# Substitutions in a minibinder directed at the MPN domain of eIF3 subunit F-2

The target was the MPN domain of eukaryotic translation initiation factor 3 subunit F-2 from Drosophila pseudoobscura pseudoobscura.

Target sequence: VLLHPLVLFQIIDAYERRAKDVPEVLGTLLGTVAGKTGRIEITNCFSVVHRMHGDNNCHIDLDLKYDNDMLELAQIAYPQEKVLGWFSTGKSVSAAAVELHEYYERQCHNGQPLHLLMDTSLRGQRMNTRIFCAVATG

Starting binder sequence: SVREAAERAARRIAQEARKEGDVDSVMLVILRLFMEALRAYREQSDYPEFGRLTAHQVAELLSPYKLRVV

In silico complex, binder last:
Amino acid sequence: VLLHPLVLFQIIDAYERRAKDVPEVLGTLLGTVAGKTGRIEITNCFSVVHRMHGDNNCHIDLDLKYDNDMLELAQIAYPQEKVLGWFSTGKSVSAAAVELHEYYERQCHNGQPLHLLMDTSLRGQRMNTRIFCAVATG
Amino acid sequence: SVREAAERAARRIAQEARKEGDVDSVMLVILRLFMEALRAYREQSDYPEFGRLTAHQVAELLSPYKLRVV
């Protein structure tokens, strides 16, 4: 999987502009799959509006109208890009990851969404960004 | 103008990137500089446009660099 640096900059921009009562951001990953090699390139992203609730913030509400509007606009502007999965910020996978996986399983191009986890603290000697390839059973 | 401010920020970030030899170090420095530029510009009314333009301009200057992820 190749990651375009633009995506990291867009995540940082979203993180810095987040509402004060939202500690981390999340959003949709867009990109391409090479027809000959199957190589995945993550080329774009956009943030989604959300709210956490429940014990341990294990439940998440997405602003579905906003998300659908953004996806429609992205498809018009960049018709070659597909939904590859989702991103989140933080040091570890949140409790809401199951619900997010189920949502993006329905949205993504092949039913197997990627999850990009980025630590936006940017502390230390190395970048702490991880991509998880979740294999969907449904 | 916001376009001029974004171009100046992107060029400065790219100049600092040329000083690093290791890809992980380069990206870490660039991300920190980008975050600092956003925070410095936050008080302006065109802050969202600045962030968007700067991100694209830095990415264009770094277009030969793609991060390989497992």
């Amino acid at each position: 999987v190749l990651l375009h640096p633009l995506v990291l900059f867009q995540i940082i921009d979203a993180y810095e502009r987040r509402a004060k009562d939202v500690p981390e951001v999340l959003g949709t990953l867009l990109g391409t799959v090479a027809g000959k090699t199957g190589r995945i390139e993550i080329t774009n992203c956009f943030s989604v509006v959300h709210r956490m609730h429940g014990d341990n913030n294990c439940h998440i509400d997405l602003d579905l109208k906003y998300d659908n509007d953004m996806l429609e606009l992205a498809q018009i502007a960049y018709p070659q890009e597909k939904v590859l999965g989702w991103f989140s910020t933080g040091k570890s996978v949140s409790a809401a990851a199951v619900e997010l996986h189920e949502y993006y399983e329905r949205q993504c191009h092949n039913g197997q969404p990627l999850h990009l986890l980025m630590d936006t603290s940017l502390r230390g000697q190395r970048m702490n960004t991880r991509i998880f390839c979740a294999v969907a059973t449904g | 103008s916001v376009r001029e401010a974004a171009e100046r920020a992107a060029r400065r970030i790219a100049q600092e990137a040329r000083k690093e030899g290791d890809v992980d170090s380069v990206m870490l420095v660039i991300l920190r500089l980008f975050m600092e530029a956003l925070r410095a510009y936050r008080e302006q009314s065109d802050y969202p446009e600045f962030g968007r333009l700067t991100a694209h301009q830095v990415a264009e200057l770094l277009s030969p660099y793609k991060l390989r992820v497992v």

All structures and outcomes described here were computed predictions, not measurements.

## 1. Mutant L38H

When L38H was made, the binder was predicted to bind the target worse than the template (the best design so far, here the starting sequence). L38, in binder helix 2, lay against target I12, D13 and E16. Histidine formed a hydrogen bond to D13 but left I12, and binder M35 and R39 no longer packed against E16. The new polar bond apparently did not repay the lost packing. The template was kept.

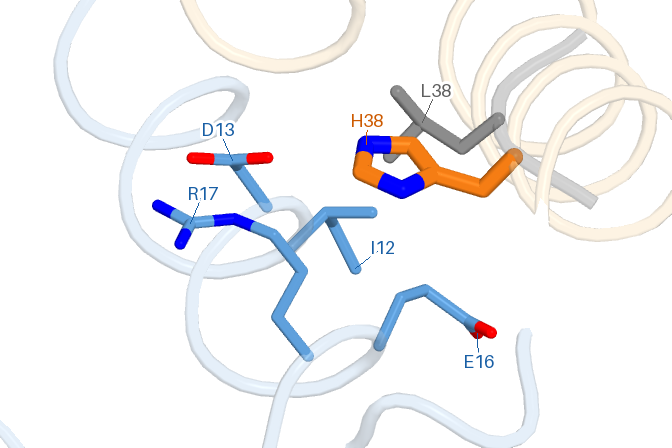
L38H beside target I12, D13, E16 and R17, with the old side chain in gray, the new one in orange and target residues in blue. In every panel, a dashed line is a polar contact in that particular model; only those that persist from model to model count as bonds in the text.

## 2. Mutant Q57R/V70N

Q57R with V70N probably left the binder holding the target more tightly, according to the prediction. Position 57, in binder helix 3, made no lasting target contact as either residue. At the binder's C terminus, asparagine grazed target I131, whereas valine had no settled partner. These contacts did not explain the gain, and neither substitution could be credited alone. Both entered the template.

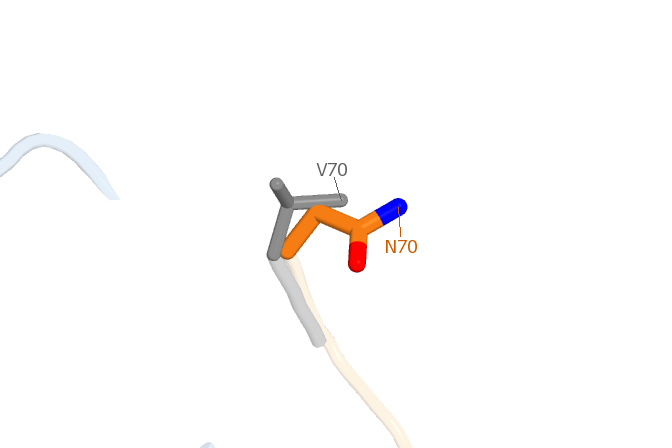
V70N, with no target residue near enough to be drawn.

## 3. Mutant Y47M/L67D

The predicted effect of Y47M with L67D on affinity was strongly detrimental. Methionine preserved the contact of binder position 47 with target R17. Binder L67 had paired its backbone with target L3 and rested its side chain against L3 and L8, but aspartate did neither. Binder K66 also lost target H4 and E41, and binder V69 lost its backbone bond to target V1. A charge at this hydrophobic site likely unfastened the binder's strand, although L67D was not tested alone. Neither substitution was retained.

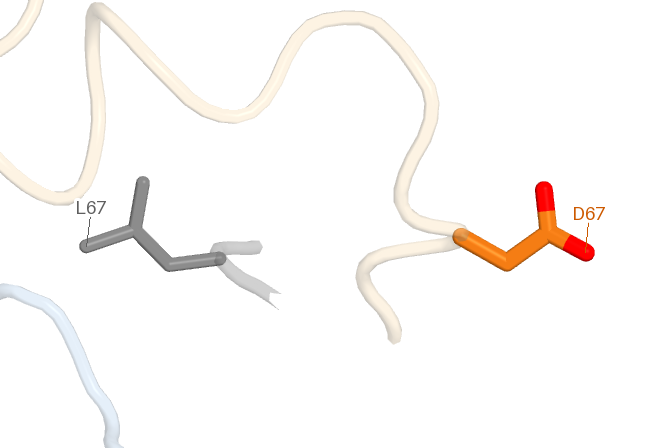
L67D, with the earlier binder superimposed on the new pose and no target residue near enough to be drawn.

## 4. Mutant S45P/R68E

The expected consequence of S45P with R68E was essentially preserved binding. Binder loop position 45 had no stable target contact before or after. Both side chains at strand position 68 lay against target L2, and glutamate replaced a like-charge approach to the target's R39 with a salt bridge. That seemingly favorable exchange brought no evident net benefit, so the template stood.

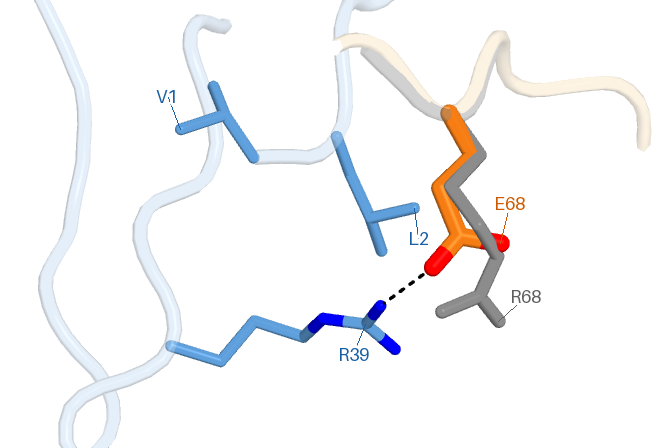
R68E with V1, L2 and R39 of the target.

## 5. Mutant L28V/R52H

Modelled binding strength for the L28V/R52H mutant seemed about level with the template. In binder helix 2, the shorter V28 kept target R126 and M127 but no longer reached L122 or Q125. Binder position 52 only brushed target D13 in either form. Elsewhere, binder M35 lost target L122 while binder D24 gained target R126, perhaps in partial compensation. The pair was not carried forward.

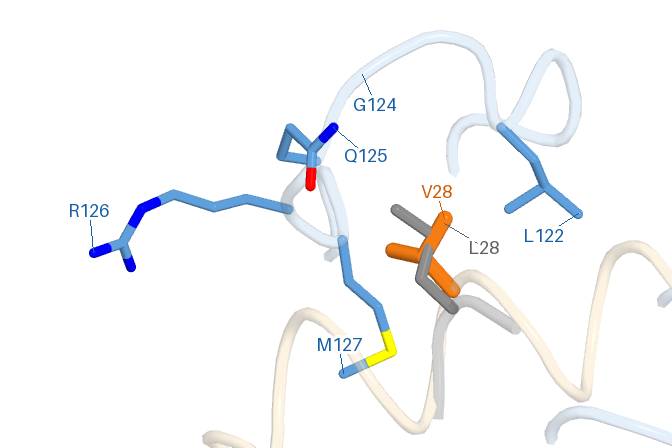
L28V with target L122, G124, Q125, R126 and M127.

## 6. Mutant S25N/F34M

When S25N and F34M were introduced, the binder was expected to bind far worse. Binder position 25 stayed in marginal contact with target Q125. The ring of F34, in binder helix 2, had spanned target F9, I12 and D13, whereas methionine reached only F9. Losing a broad aromatic surface against the target helix was the likelier cause, though the substitutions were not separated. Both were discarded.

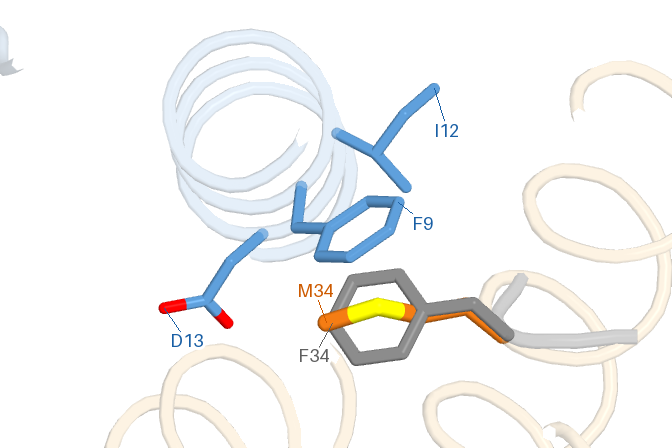
F34M with target F9, I12 and D13.

## 7. Mutant K66N

Judging by the prediction, K66N probably left the binder attached less tightly. K66, in the loop before the binder's strand, lay against target H4 and formed a salt bridge with target E41. The shorter, neutral asparagine kept only the H4 contact, suggesting that the charge pair had been useful in this template. Lysine was retained.

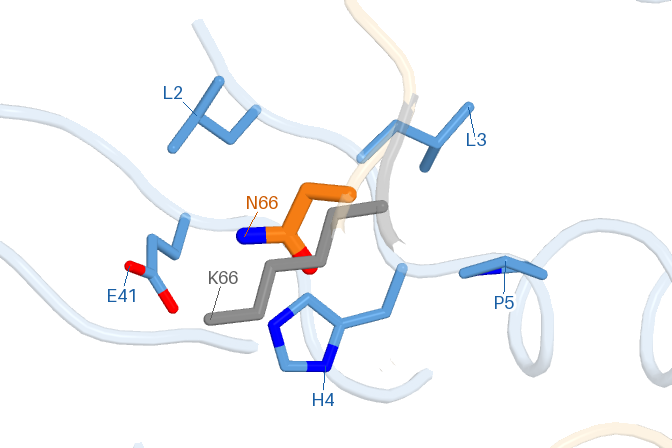
K66N with target L2, L3, H4, P5 and E41.

## 8. Mutant Y47K/G51Y

The computed effect of Y47K with G51Y on affinity was severely detrimental. In helix 3 of the template, Y47 rested on target R17 and G51 just met target D13. The mutant could not be placed reliably on the target, so its contacts were unknown. Lysine may have been repelled by R17, or tyrosine may have lacked room where glycine had been. The template was unchanged.

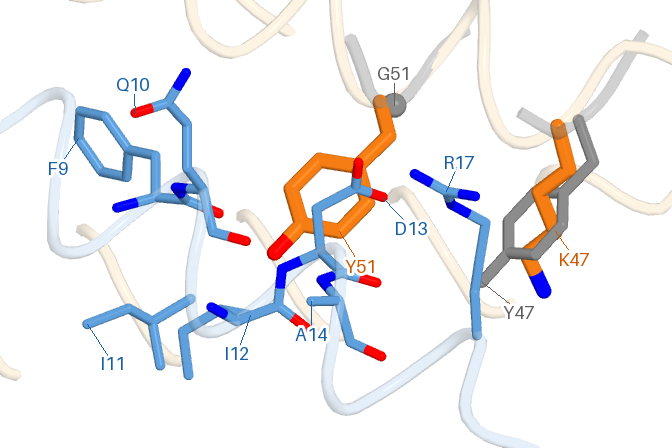
G51Y and Y47K superimposed on the earlier design's pose, with target F9 through A14 and R17.

## 9. Mutant Y47A/V69L

The predicted consequence of Y47A with V69L was strengthened binding. Alanine at binder position 47 gave up target R17, indicating that this contact was dispensable. On the binder's strand, L69 kept the backbone bond to target V1 and the packing against target L3 and I131, while neighboring L67 gained target P5 and M127. The longer side chain may have seated the strand better, but its contribution was not isolated. Both substitutions joined the template.

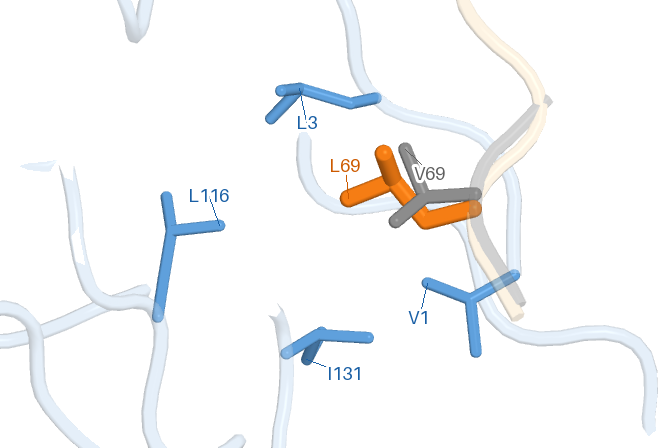
V69L with target V1, L3, L116 and I131.

## 10. Mutant I30A

Computed binding strength for the I30A mutant seemed higher than for the template. Both residues at this helix 2 position touched target F9, but the surrounding contacts shifted. Binder D24 gained packing and a hydrogen bond to the backbone of target M127, which binder M27 released. Binder A59 exchanged target F9 for P5, which binder L67 released. A smaller side chain plausibly let the helices settle more favorably around F9. I30A was carried forward.

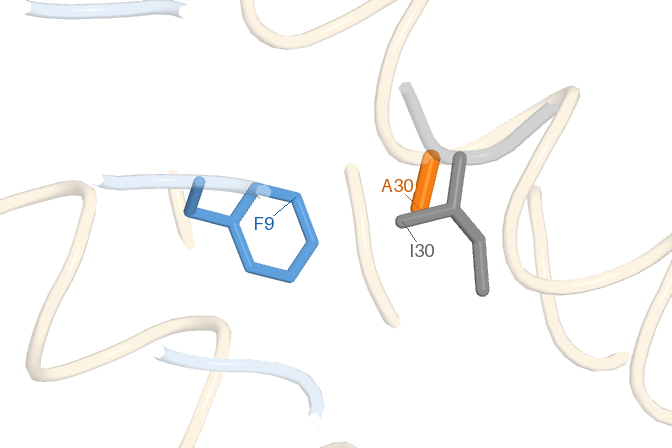
I30A with target F9.

## 11. Mutant M27L

As modelled, M27L probably left the binder holding the target about as tightly. M27, in binder helix 2, lay against target P5 and F9, whereas leucine only skimmed P5, L8 and M127. Binder L67 lost target L8 and M127, and binder K66 gained target L2. The thinner packing did not account for the level outcome. Methionine stayed in the template.

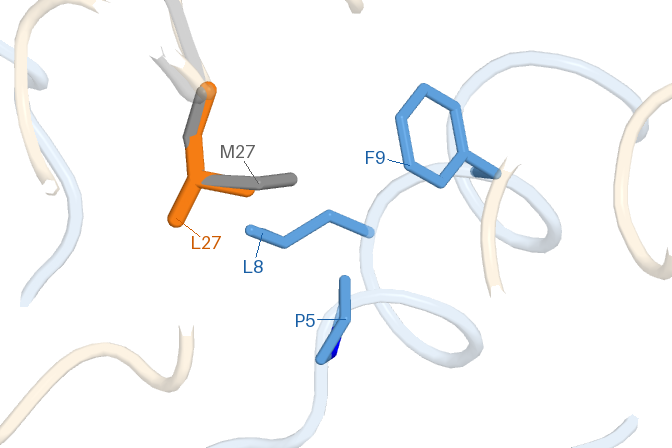
M27L with target P5, L8 and F9.

## 12. Mutant A59F/N70M

The expected effect of A59F with N70M on affinity was highly detrimental. A59, in binder helix 3, fitted against target P5 and L6, but phenylalanine kept only P5. Binder M70 lacked the light touch of asparagine on target I131. Binder D24 also parted from target M127, and binder L62 from target F9. This pattern suggested that the ring wedged the helices away, though N70M could have contributed. Neither substitution was kept.

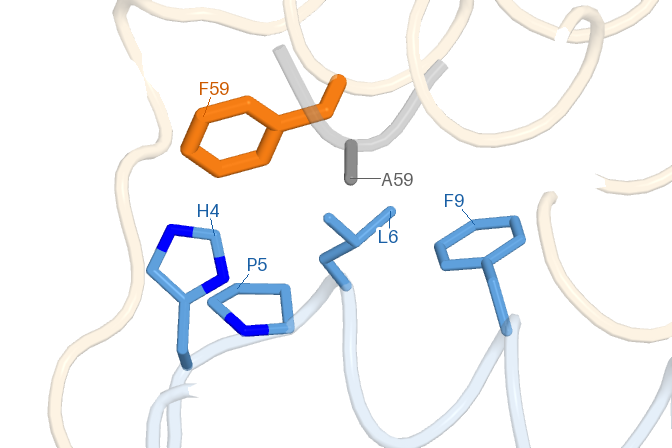
A59F with target H4, P5, L6 and F9.

## 13. Mutant A30T/M35I

The modelled consequence of A30T with M35I was weakened binding. Binder T30 still met target F9, while I35 kept target I12 but lost E16 and L122. Binder D24 released target M127 and binder A59 regained F9, partly reversing the shift seen with I30A. A β-branched residue at position 30 may thus have undone that fit, but a cost from M35I could not be excluded. The template was retained.

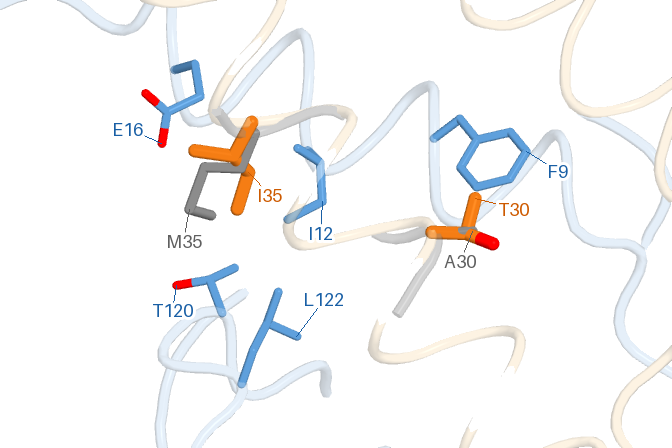
M35I and A30T with target F9, I12, E16, T120 and L122.

## 14. Mutant D24E/H56N

When D24E and H56N were made, the binder was predicted to bind about equally well. Glutamate at binder position 24 reproduced the packing against target R126 and M127 and the hydrogen bond to the M127 backbone, so either acid appeared to serve. In binder helix 3, N56 made only faint contact with target L6, against which histidine had packed. The pair was not adopted.

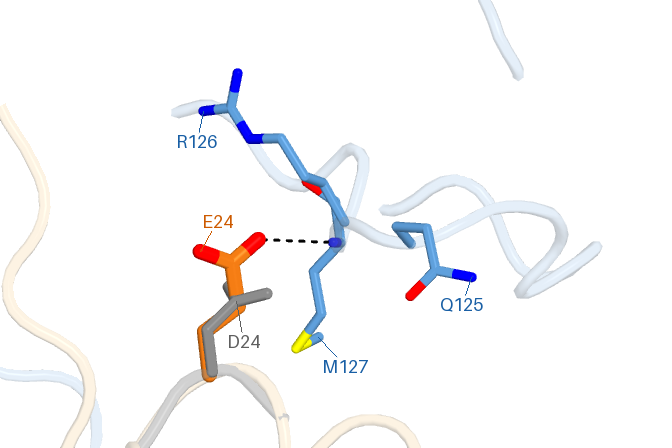
D24E with target Q125, R126 and M127.

## 15. Mutant A59W/N70F

A59W with N70F probably left the binder far less tightly bound, according to the prediction. Binder W59 added target H4 to its P5 and L6 contacts. Binder F70 formed a backbone bond to target V1 and lay against T129 and I131. However, binder D24 and L31 both lost target M127. As with A59F, bulk at position 59 may have displaced helix 2 from the target loop, although neither ring was tested alone. Both substitutions were dropped.

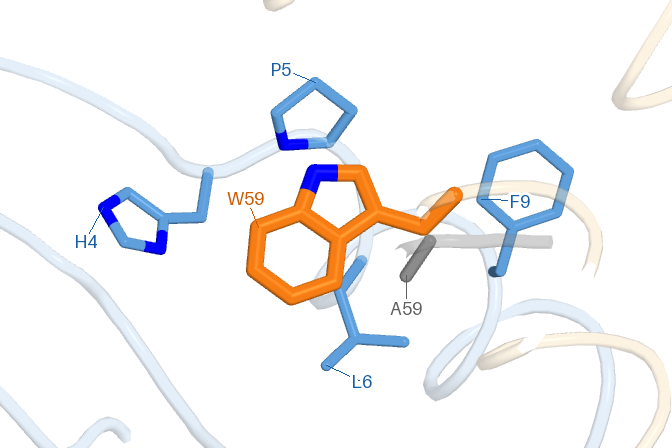
A59W with target H4, P5, L6 and F9.

## 16. Mutant M35A/H56V

For M35A with H56V, no appreciable effect on affinity was expected. Binder M35 had reached target I12, E16 and L122, while alanine only grazed the first two. Binder V56 likewise kept just a trace of the contact with target L6. Neither original side chain appeared essential, despite its place in the interface. The template stood.

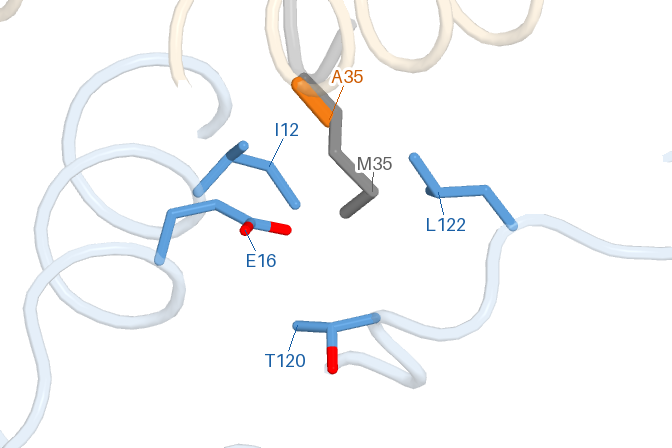
M35A with target I12, E16, T120 and L122.

## 17. Mutant M35Q/V58L

Predicted binding strength for the M35Q/V58L mutant seemed comparable to that of the template. Binder Q35 gave up target I12 and L122 but formed hydrogen bonds to target E16 and the T120 backbone. Binder L58 met target F9 as valine had. Position 35 apparently bordered both polar and nonpolar surface and could accept either chemistry. Neither substitution was carried forward.

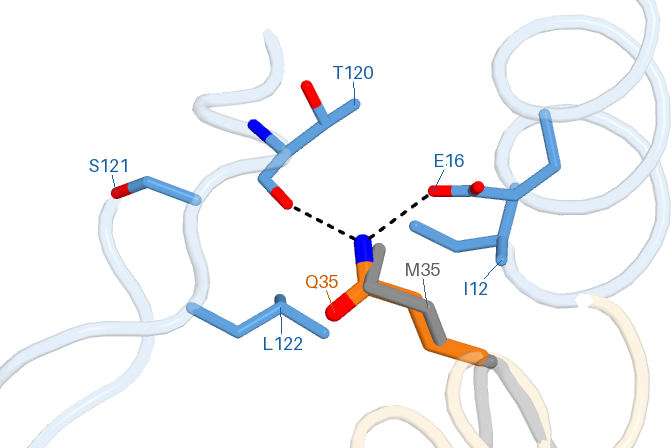
M35Q with target I12, E16, T120, S121 and L122.

## 18. Mutant A55F/L62Y

The computed effect of A55F with L62Y on affinity was strongly detrimental. Both original residues, in binder helix 3, touched target F9. F55 extended to target L6 and Q10 as well, while Y62 left F9 and scarcely reached P5. Binder D24 lost target M127 and binder H56 lost L6, although binder K66 regained its salt bridge with target E41. One or both rings likely crowded this closely fitted face. The template was kept.

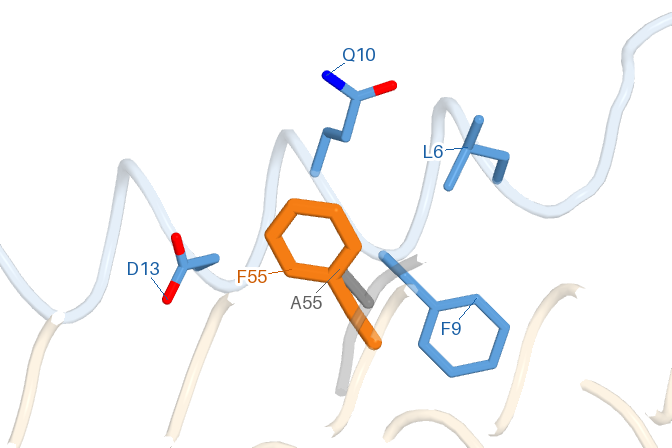
A55F with target L6, F9, Q10 and D13.

## 19. Mutant R32E/L38Y

The predicted consequence of R32E with L38Y was weakened binding. Binder R32 had donated hydrogen bonds to the backbone of target L122 and G124. Glutamate, unable to donate them, merely lay against L122, and binder L28 and L31 lost part of their hold on that loop. Binder Y38 gained a hydrogen bond to target R17 but, like H38, lost target I12. Either substitution could have been responsible, and neither was retained.

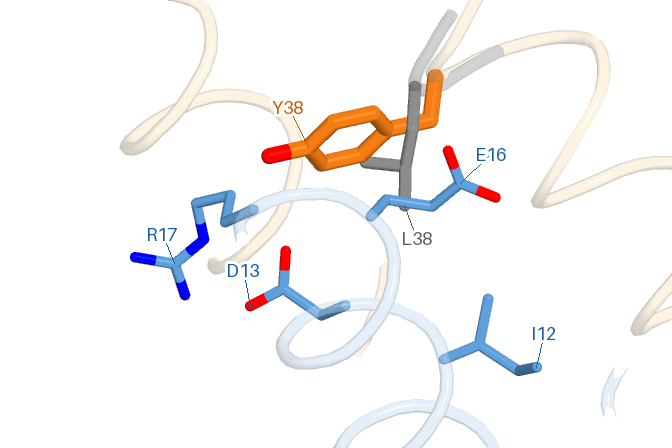
L38Y with target I12, D13, E16 and R17.

## Final design and preferences of the target

The best design was mutant 10, which carried I30A, Y47A, Q57R, V69L and V70N. It was predicted to bind far better than the starting sequence, and its interface was modelled with confidence.

Final binder sequence: SVREAAERAARRIAQEARKEGDVDSVMLVALRLFMEALRAYREQSDAPEFGRLTAHRVAELLSPYKLRLN

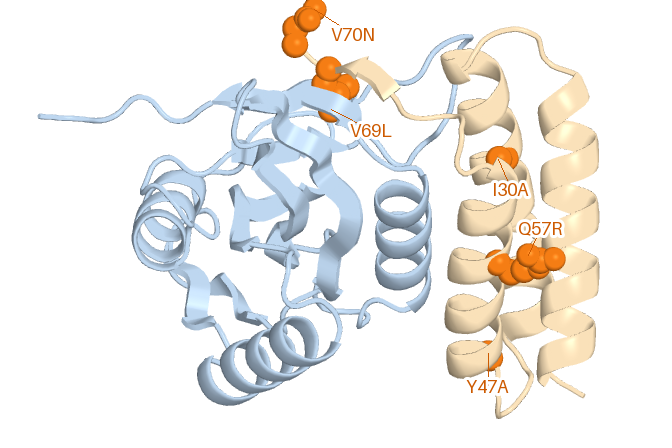
The whole final complex, with the target in pale blue, the binder in pale orange and side chains that differ from the start as orange spheres.

The predictions favored a hydrophobic cradle around target F9, formed by binder M27, A30, L31, F34, A55, V58 and L62. Fit appeared to matter more than bulk. Alanine outperformed isoleucine at position 30, and every mutant that placed an aromatic ring at 51, 55, 59 or 62 fared far worse, though always as a double substitution. Along target I12, D13 and E16, the favored binder residues were an aromatic F34 and an aliphatic L38, with binder R39 supplying a salt bridge to E16.

Beyond this core, the predictions favored a binder strand paired with target V1 and L3, bearing leucines at 67 and 69 and preceded by K66. The target loop from L122 to M127 was best served by backbone hydrogen bonds from binder R32 and from aspartate or glutamate at 24. Binder positions 27, 28, 35, 56, 58 and 68 accepted some variation without predicted gain. The changes to avoid appeared to be a charge at 67, bulky rings on the target-facing side of helix 3, and polar residues at 38 that traded packing against target I12 for a hydrogen bond.